# Tuning an antibody against a Luteitalea arabinanase domain protein

The target is an extracellular endo-alpha-(1->5)-L-arabinanase C-terminal domain-containing protein from Luteitalea, possibly just one domain of it: MRQKLSMIAAVLAFAVASLHAADVTGKWTAQVAGRDGQTREQTFTLKADGEKLTGTTSGMQGGADVEIKDGTVKGDDIAFTVVRSFQGQEVKILYKGKVSAGEIKFTSQREGGEPREFTAKRVTS

The starting binder is an antibody Fv, with heavy and light variable domains: VH: EVQLVESGGGLVQPGGSLRLSCAASGFEIFPDDLHWVRQATGKGLEWVSGILQYDFTSYPDSVKGRFTISRENAKNSLYLQMNSLRAGDTAVYYCARQNLPIFSSSPKKDVWGQGTTVTVSS VL: DIQMTQSPSTLSASVGDRVTITCRASQSIFGYLAWYQQKPGKAPKLLIYKASNLQSGVPSRFSGSGSGTEFTLTISSLQPDDFATYYCKQFFRLNTFGQGTKVEIK

The predicted pose of the binder on its target:
Amino acid sequence: MRQKLSMIAAVLAFAVASLHAADVTGKWTAQVAGRDGQTREQTFTLKADGEKLTGTTSGMQGGADVEIKDGTVKGDDIAFTVVRSFQGQEVKILYKGKVSAGEIKFTSQREGGEPREFTAKRVTS
Amino acid sequence: EVQLVESGGGLVQPGGSLRLSCAASGFEIFPDDLHWVRQATGKGLEWVSGILQYDFTSYPDSVKGRFTISRENAKNSLYLQMNSLRAGDTAVYYCARQNLPIFSSSPKKDVWGQGTTVTVSS
Amino acid sequence: DIQMTQSPSTLSASVGDRVTITCRASQSIFGYLAWYQQKPGKAPKLLIYKASNLQSGVPSRFSGSGSGTEFTLTISSLQPDDFATYYCKQFFRLNTFGQGTKVEIK
Repeated sequence: MRQKLSMIAAVLAFAVASLHAADVTGKWTAQVAGRDGQTREQTFTLKADGEKLTGTTSGMQGGADVEIKDGTVKGDDIAFTVVRSFQGQEVKILYKGKVSAGEIKFTSQREGGEPREFTAKRVTS
Repeated sequence: EVQLVESGGGLVQPGGSLRLSCAASGFEIFPDDLHWVRQATGKGLEWVSGILQYDFTSYPDSVKGRFTISRENAKNSLYLQMNSLRAGDTAVYYCARQNLPIFSSSPKKDVWGQGTTVTVSS
Repeated sequence: DIQMTQSPSTLSASVGDRVTITCRASQSIFGYLAWYQQKPGKAPKLLIYKASNLQSGVPSRFSGSGSGTEFTLTISSLQPDDFATYYCKQFFRLNTFGQGTKVEIK
């Protein structure tokens, strides 16, 4: 009986530690300031599989969701790119995030551009 | 143990080209922000180019269109291709790792090479 | 492009003095400012990042403050090792170094 309880406790402790690592999978929402000074909702649907990150983010002005590219997870740090079209030109945007309980603190920037900071919250629905 | 070592500097005529190399050891360059910074004799520092994760590159107007930053992760090396060189490009060129992120979980020490000298002269 | 104006250009000081160096940006860079020290014939060394964060291994007599357009590097009690040239650098949009401040022995 003592060995069974010890084995169960060890398994639960391992499972809890595994669930807290790379806890980025899910849906996230943020309010992001646009260039016109107006704040818009941006959503992210993310899935971590080891050090790989896949998913989508919301399109501009109600457009279709856009797939993230080259997504990575290293500890609490995530990174990916998004390609968007502006006036017929493709623009690549670098996202870097720091994941914590219920939040991702993001920066985003275009090539040669200034960073934008925002915080995403987990959607619990 | 963490090092950056520049090479490829030399004497070149105006309008010529030169390729600088920067070899990294003791760390992998892939996730890091890397830069070229130059300094003419007796002058201040001038940022010349940067490359971020996923090869996002940037340049000041003074070199844009003439200089190209790149890297080869497999060779752990950073490069600066310099074309249409001018006398004003004469300087010591440093490569540097400068991860100045807002939200980093692992602050990394700044790393600079020793510099390589480029002289553009008739 | 964002211009960085650093003052003074040269500063004479004695060991033990409190030294203050100022950097002004032509537009808001929020907190995206770094401070560097450079000694003759050497590569620059990072002192302060994100305006006020002390880099590992840098003595606590160095401090940084400011946000927006005005920034200050302070050395609370100048030591012989601190005679050098100091540069600010903005990294909000591209990168721009200030002109430098040479700190000389009085």

The site covers target strand residues T72, A79–T81, K92–L94, K96–K98, K105–T107, Q109, R110 and E117–T119, plus loop residues D70 and E111–P115. Numbering runs sequentially along each chain, without an antibody numbering scheme.

Every structure and binding outcome here is a prediction, with no experimental measurement behind it. Each design is built on the baseline, meaning the best design so far, and compared with it.

## 1. Heavy-chain F103L and light-chain F92I

Q: Heavy-chain F103, in CDR-H3, rests against target K105, F106, T107 and E117. Light-chain F92, in CDR-L3, meets target E114 and P115. What happens when they become leucine and isoleucine?

A: Predicted affinity decreases sharply, and the antibody cannot be placed reliably. Branched side chains may cover these surfaces less well than flat rings, though either change could be responsible. The starting design remains the baseline.

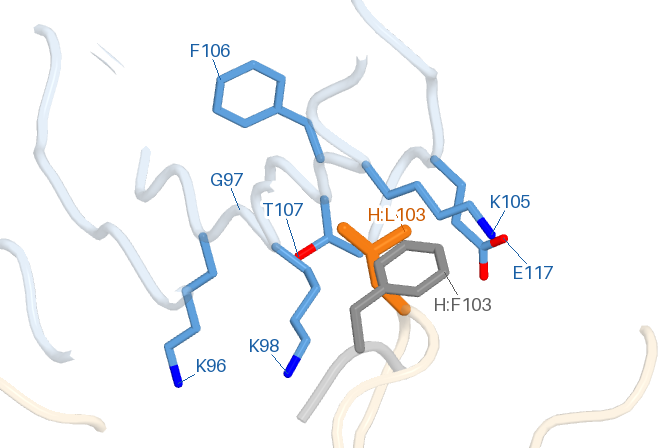
Heavy-chain F103L overlaid on the baseline pose near target K105, F106, T107 and E117, with the old side chain gray, the new one orange and target residues blue. In every panel, a dashed line is a polar contact in that particular model; the text goes by what most predictions agree on, which may be fewer bonds.

## 2. Heavy-chain E28N

Q: Heavy-chain E28, in CDR-H1, makes no consistent contact with the target. What does neutral asparagine do here?

A: It brings a large decrease in predicted affinity and leaves the binding geometry uncertain. The contacts do not explain this, and the change is dropped.

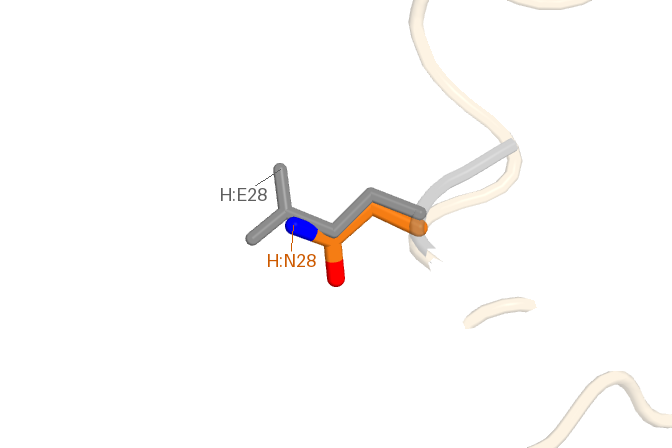
Heavy-chain E28N overlaid on the baseline pose, with no target residue close enough to draw.

## 3. Heavy-chain F56S and S58P

Q: In CDR-H2, heavy-chain F56 nestles among target T81, K92, I93, L94, R110 and E111, while heavy-chain S58 grazes target G112. How do serine and proline compare?

A: The pair is discarded, with much lower predicted affinity and no dependable binding mode. Serine probably leaves the ring's space empty, and proline may strain the loop. Their effects cannot be separated.

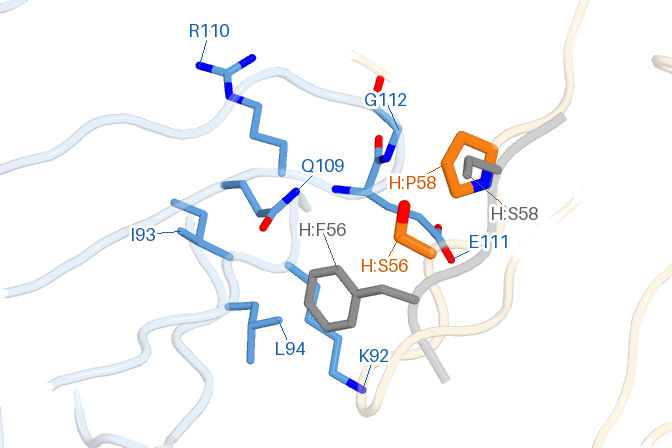
Heavy-chain F56S and S58P overlaid on the baseline pose near target K92–L94 and Q109–G112.

## 4. Heavy-chain I102T

Q: Heavy-chain I102, in CDR-H3, lies against target T107 and E117. What follows from making it a smaller, polar threonine?

A: Predicted affinity is essentially unchanged. Threonine keeps touching target T107 and adds a hydrogen bond to it, but loses target E117. The new bond plausibly offsets the lost packing. The baseline keeps isoleucine.

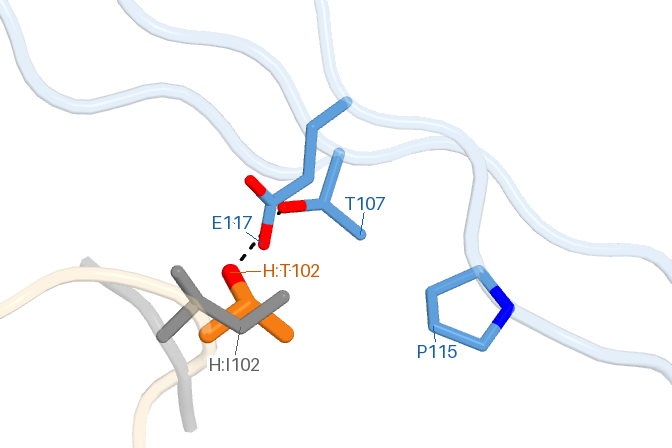
Heavy-chain I102T with target T107, P115 and E117.

## 5. Heavy-chain Y54D and light-chain R93Y

Q: Heavy-chain Y54, in CDR-H2, covers target D70, A79, F80, T81 and L94, hydrogen bonding to target T72 and the backbone of D70 and A79. Light-chain R93 skims target G112–E114. How do aspartate and tyrosine fare in their places?

A: Predicted affinity decreases steeply, no trustworthy pose emerges, and neither change is kept. Aspartate removes a ring and puts negative charge near target D70, a plausible penalty, although the light-chain change may contribute too.

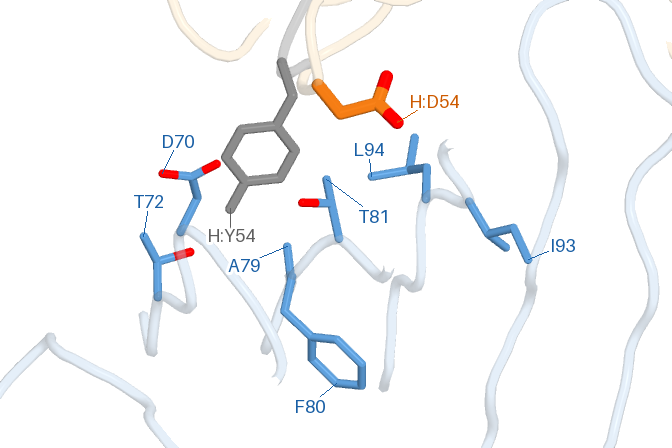
Heavy-chain Y54D overlaid on the baseline pose near target D70, T72, A79–T81 and L94.

## 6. Heavy-chain F56Y and F103I

Q: Heavy-chain F56 sits between target K92–L94 and R110–E111, and heavy-chain F103 lies along target K105–T107. What if the first gains a hydroxyl and the second becomes isoleucine?

A: The complex becomes uncertain, with a large decrease in predicted affinity, so the baseline stands. The hydroxyl may be hard to accommodate, or isoleucine may cover too little surface. This pairing cannot tell us which.

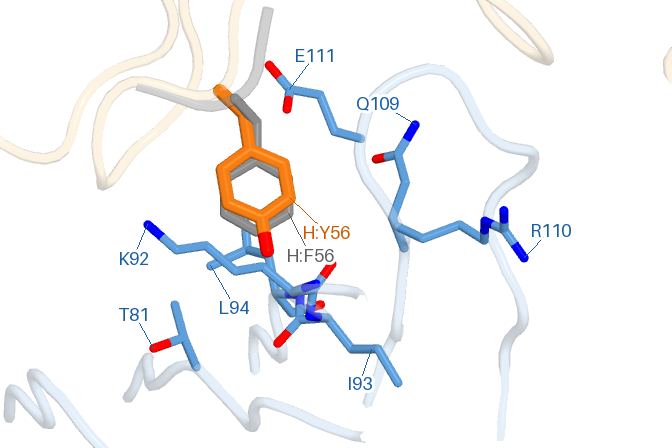
Heavy-chain F56Y with target T81, K92–L94 and Q109–E111.

## 7. Heavy-chain F56G

Q: Glycine removes the side chain that heavy-chain F56 sets against target T81, K92–L94, R110 and E111. What is the effect of this change alone?

A: Predicted affinity decreases greatly, and the antibody has no convincing placement. This isolates position 56 as important. The ring probably shields nonpolar surface, including the hydrocarbon stems of target K92 and R110, and glycine may also loosen the loop. Phenylalanine stays.

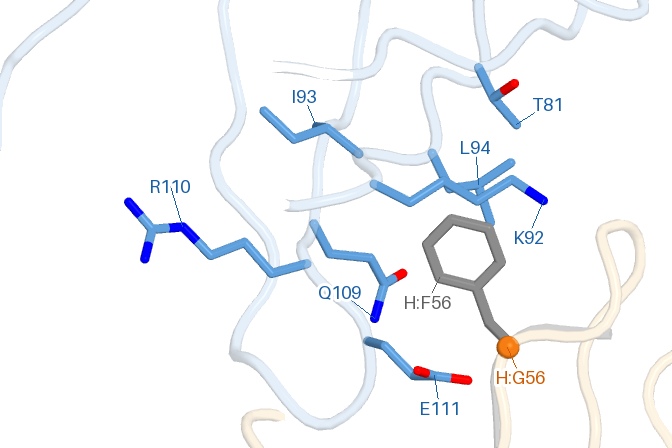
Heavy-chain F56G overlaid on the baseline pose near target T81, K92–L94 and Q109–E111.

## 8. Heavy-chain Q53F and light-chain L94G

Q: Heavy-chain Q53, in CDR-H2, lightly contacts target T72, A79, L94 and K96. Light-chain L94, in CDR-L3, brushes target G112. What comes of phenylalanine at the first and glycine at the second?

A: A large decrease in predicted affinity rules the pair out. The new ring meets target T72, A79 and L94, the glycine makes no lasting contact, and light-chain R93 gains a salt bridge to target E114. Meanwhile, heavy-chain Y54 loses its contacts with target A79 and L94, including the A79 backbone hydrogen bond. The added ring may crowd its neighbor, though the glycine could also matter.

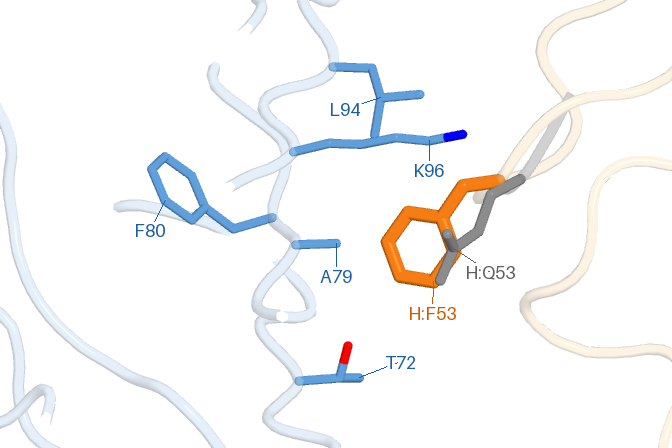
Heavy-chain Q53F with target T72, A79, F80, L94 and K96.

## 9. Heavy-chain F56L and light-chain R93S

Q: Heavy-chain F56 reaches from target T81 and K92–L94 to R110 and E111, while light-chain R93 just reaches target G112–E114. How do leucine and serine perform?

A: Predicted affinity decreases markedly, and both are set aside. Leucine retains only target R110 and E111, serine merely grazes target E114, and heavy-chain Y54 loses its hydrogen bond to the target A79 backbone. Leucine seems too small to span the strands, but losing arginine's charge may also count.

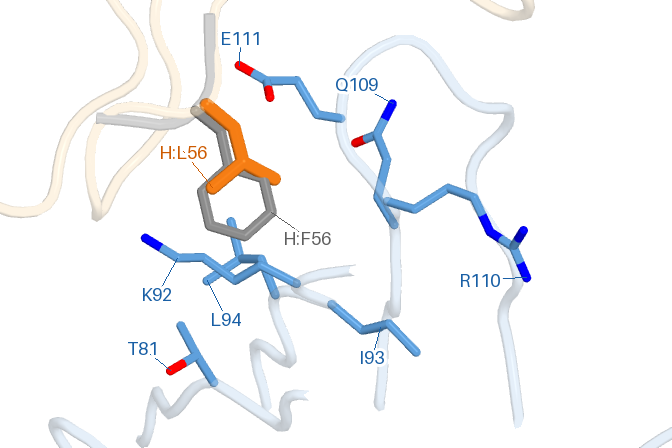
Heavy-chain F56L with target T81, K92–L94 and Q109–E111.

## 10. Heavy-chain Y54I and F56A

Q: Heavy-chain Y54 and F56 occupy adjoining patches and share target T81 and L94. What happens with isoleucine and alanine instead?

A: This design has far lower predicted affinity and an unresolved pose, so it goes no further. Both replacements are nonpolar, but together they probably supply too little surface to replace the rings.

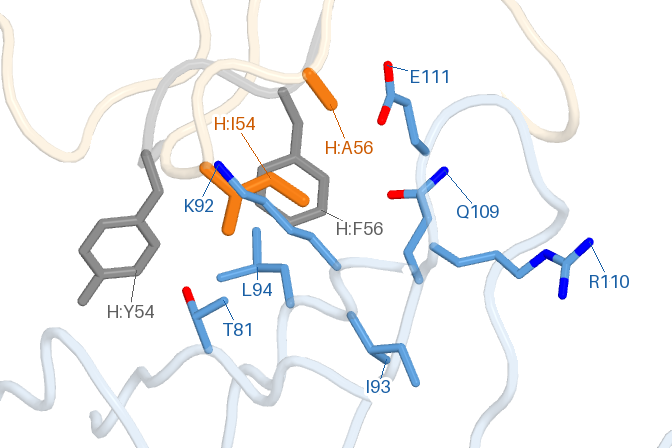
Heavy-chain Y54I and F56A with target T81, K92–L94 and Q109–E111.

## 11. Heavy-chain D33G and light-chain Y32F

Q: Heavy-chain D33, in CDR-H1, forms a salt bridge with target K96. Light-chain Y32, in CDR-L1, leans on target P115 and hydrogen bonds to target E117. What do glycine and phenylalanine do?

A: Predicted affinity decreases substantially, leaving no reliable complex to inspect. Each change removes the partner of a charged target residue, so either or both could explain it. Neither carries forward.

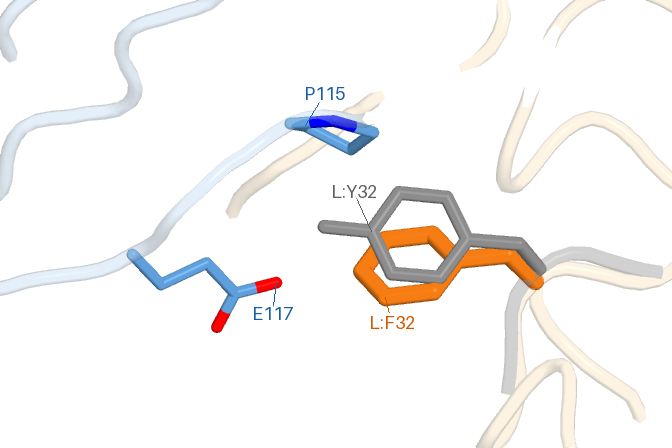
Light-chain Y32F overlaid on the baseline pose near target P115 and E117.

## 12. Heavy-chain Q53K and light-chain L94G

Q: Heavy-chain Q53 sits loosely beside target T72, A79, L94 and K96, and light-chain L94 borders target G112. What if they become lysine and glycine?

A: The baseline holds, as predicted affinity decreases sharply and the pose becomes doubtful. Lysine might be repelled by target K96. However, light-chain L94G also appears in design 8 and could underlie both results.

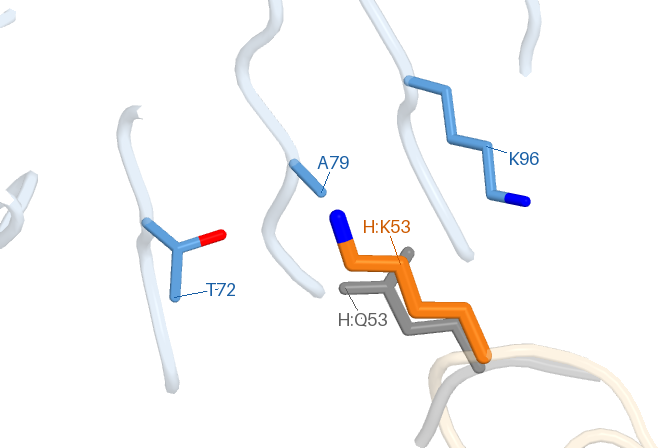
Heavy-chain Q53K overlaid on the baseline pose near target T72, A79 and K96.

## 13. Heavy-chain Y54F

Q: Heavy-chain Y54 combines packing against target D70, A79–T81 and L94 with hydrogen bonds to target T72 and the D70 and A79 backbone. What does removing its hydroxyl do?

A: Predicted affinity increases, and this design becomes the baseline. Phenylalanine preserves the packing without those hydrogen bonds. A partly buried hydroxyl has to shed water, and here its bonds may not repay that cost.

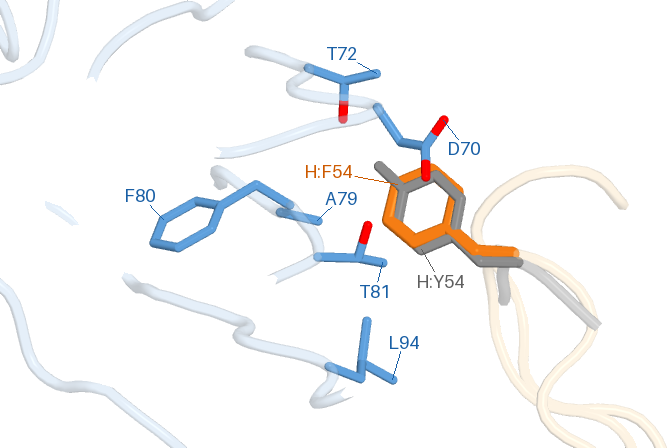
Heavy-chain Y54F with target D70, T72, A79–T81 and L94.

## 14. Heavy-chain P31L

Q: Heavy-chain P31, in CDR-H1, makes only glancing contact with target K96. How does leucine compare?

A: Predicted affinity decreases, though less severely than in the earlier losses. Leucine settles against target K74 instead. That contact may not compensate for losing proline's restraint on the loop, and proline is retained.

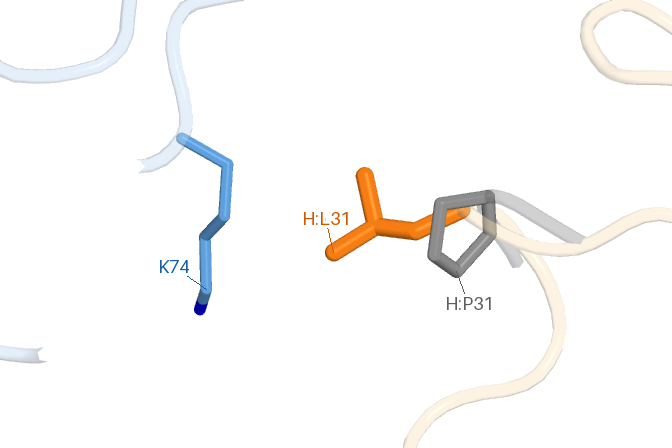
Heavy-chain P31L with target K74.

## 15. Heavy-chain F54L

Q: The baseline's heavy-chain F54 lies across target D70, A79–T81 and L94. What results from exchanging its ring for leucine?

A: The decrease in predicted affinity is large, so F54 stays. Leucine keeps the other contacts but misses target T81. Heavy-chain F56 also loses that residue, while heavy-chain Q53 gains packing against target A79. A broad ring at 54 probably both fills this patch and helps seat its neighbor.

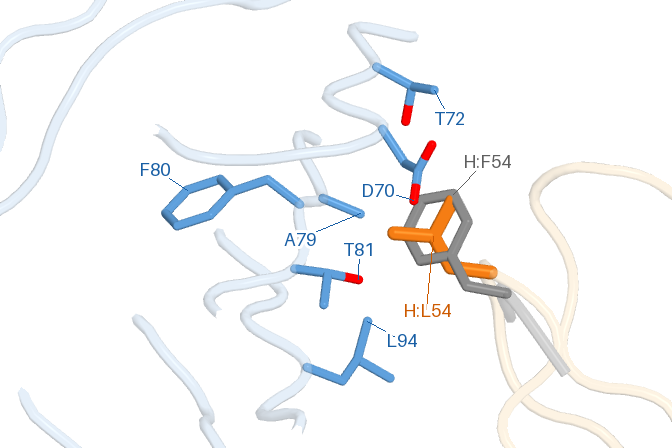
Heavy-chain F54L with target D70, T72, A79–T81 and L94.

## 16. Heavy-chain E28N and D55N

Q: Heavy-chain E28 has no regular target partner, and heavy-chain D55, in CDR-H2, brushes target E111. What happens when both become asparagine?

A: Predicted affinity increases, and both changes join the baseline. Their contacts remain as sparse as before. Neutralizing position 55 may ease repulsion from target E111, but D55N is never tested alone. Since E28N alone fares badly on the starting design, the credit belongs to the pair in this background.

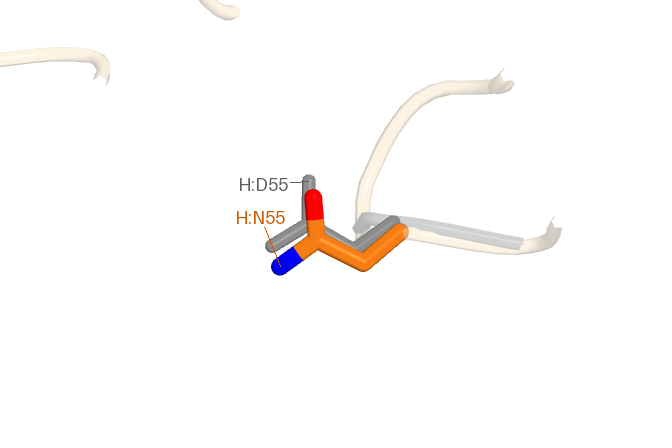
Heavy-chain D55N, with no target residue close enough to draw.

## What this target wants

Design 16 is the best overall, carrying heavy-chain E28N, Y54F and D55N. Its modelled interface is confident, and its predicted affinity is far above the start's.

Its sequence is: VH: EVQLVESGGGLVQPGGSLRLSCAASGFNIFPDDLHWVRQATGKGLEWVSGILQFNFTSYPDSVKGRFTISRENAKNSLYLQMNSLRAGDTAVYYCARQNLPIFSSSPKKDVWGQGTTVTVSS VL: DIQMTQSPSTLSASVGDRVTITCRASQSIFGYLAWYQQKPGKAPKLLIYKASNLQSGVPSRFSGSGSGTEFTLTISSLQPDDFATYYCKQFFRLNTFGQGTKVEIK

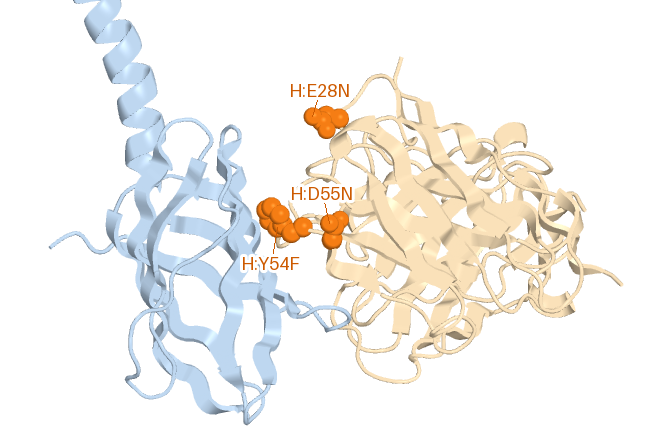
The final complex, with the target pale blue, the binder pale orange and side chains that differ from the start as orange spheres.

The predictions most clearly favor phenylalanines at heavy-chain 54 and 56, the first over target D70, A79–T81 and L94, the second spanning target T81, K92–L94, R110 and E111. Every design with a smaller residue at either position fares much worse.

Polar contacts surround these rings in the final model. Heavy-chain D33 pairs with target K96, heavy-chain T57 hydrogen bonds to target E111, and light-chain Y32 and K50 engage target E117. Heavy-chain F103 now meets target K105, E117 and F118, while light-chain F92 covers target E114 and P115. Keeping these side chains looks sensible, though none is tested alone.

Heavy-chain 102 tolerates isoleucine or threonine in the starting background. The predictions also favor proline at heavy-chain 31 and, as a pair, asparagines at heavy-chain 28 and 55. They argue against shrinking the interface rings, and suggest caution about adding bulk or positive charge at heavy-chain 53 or glycine at light-chain 94.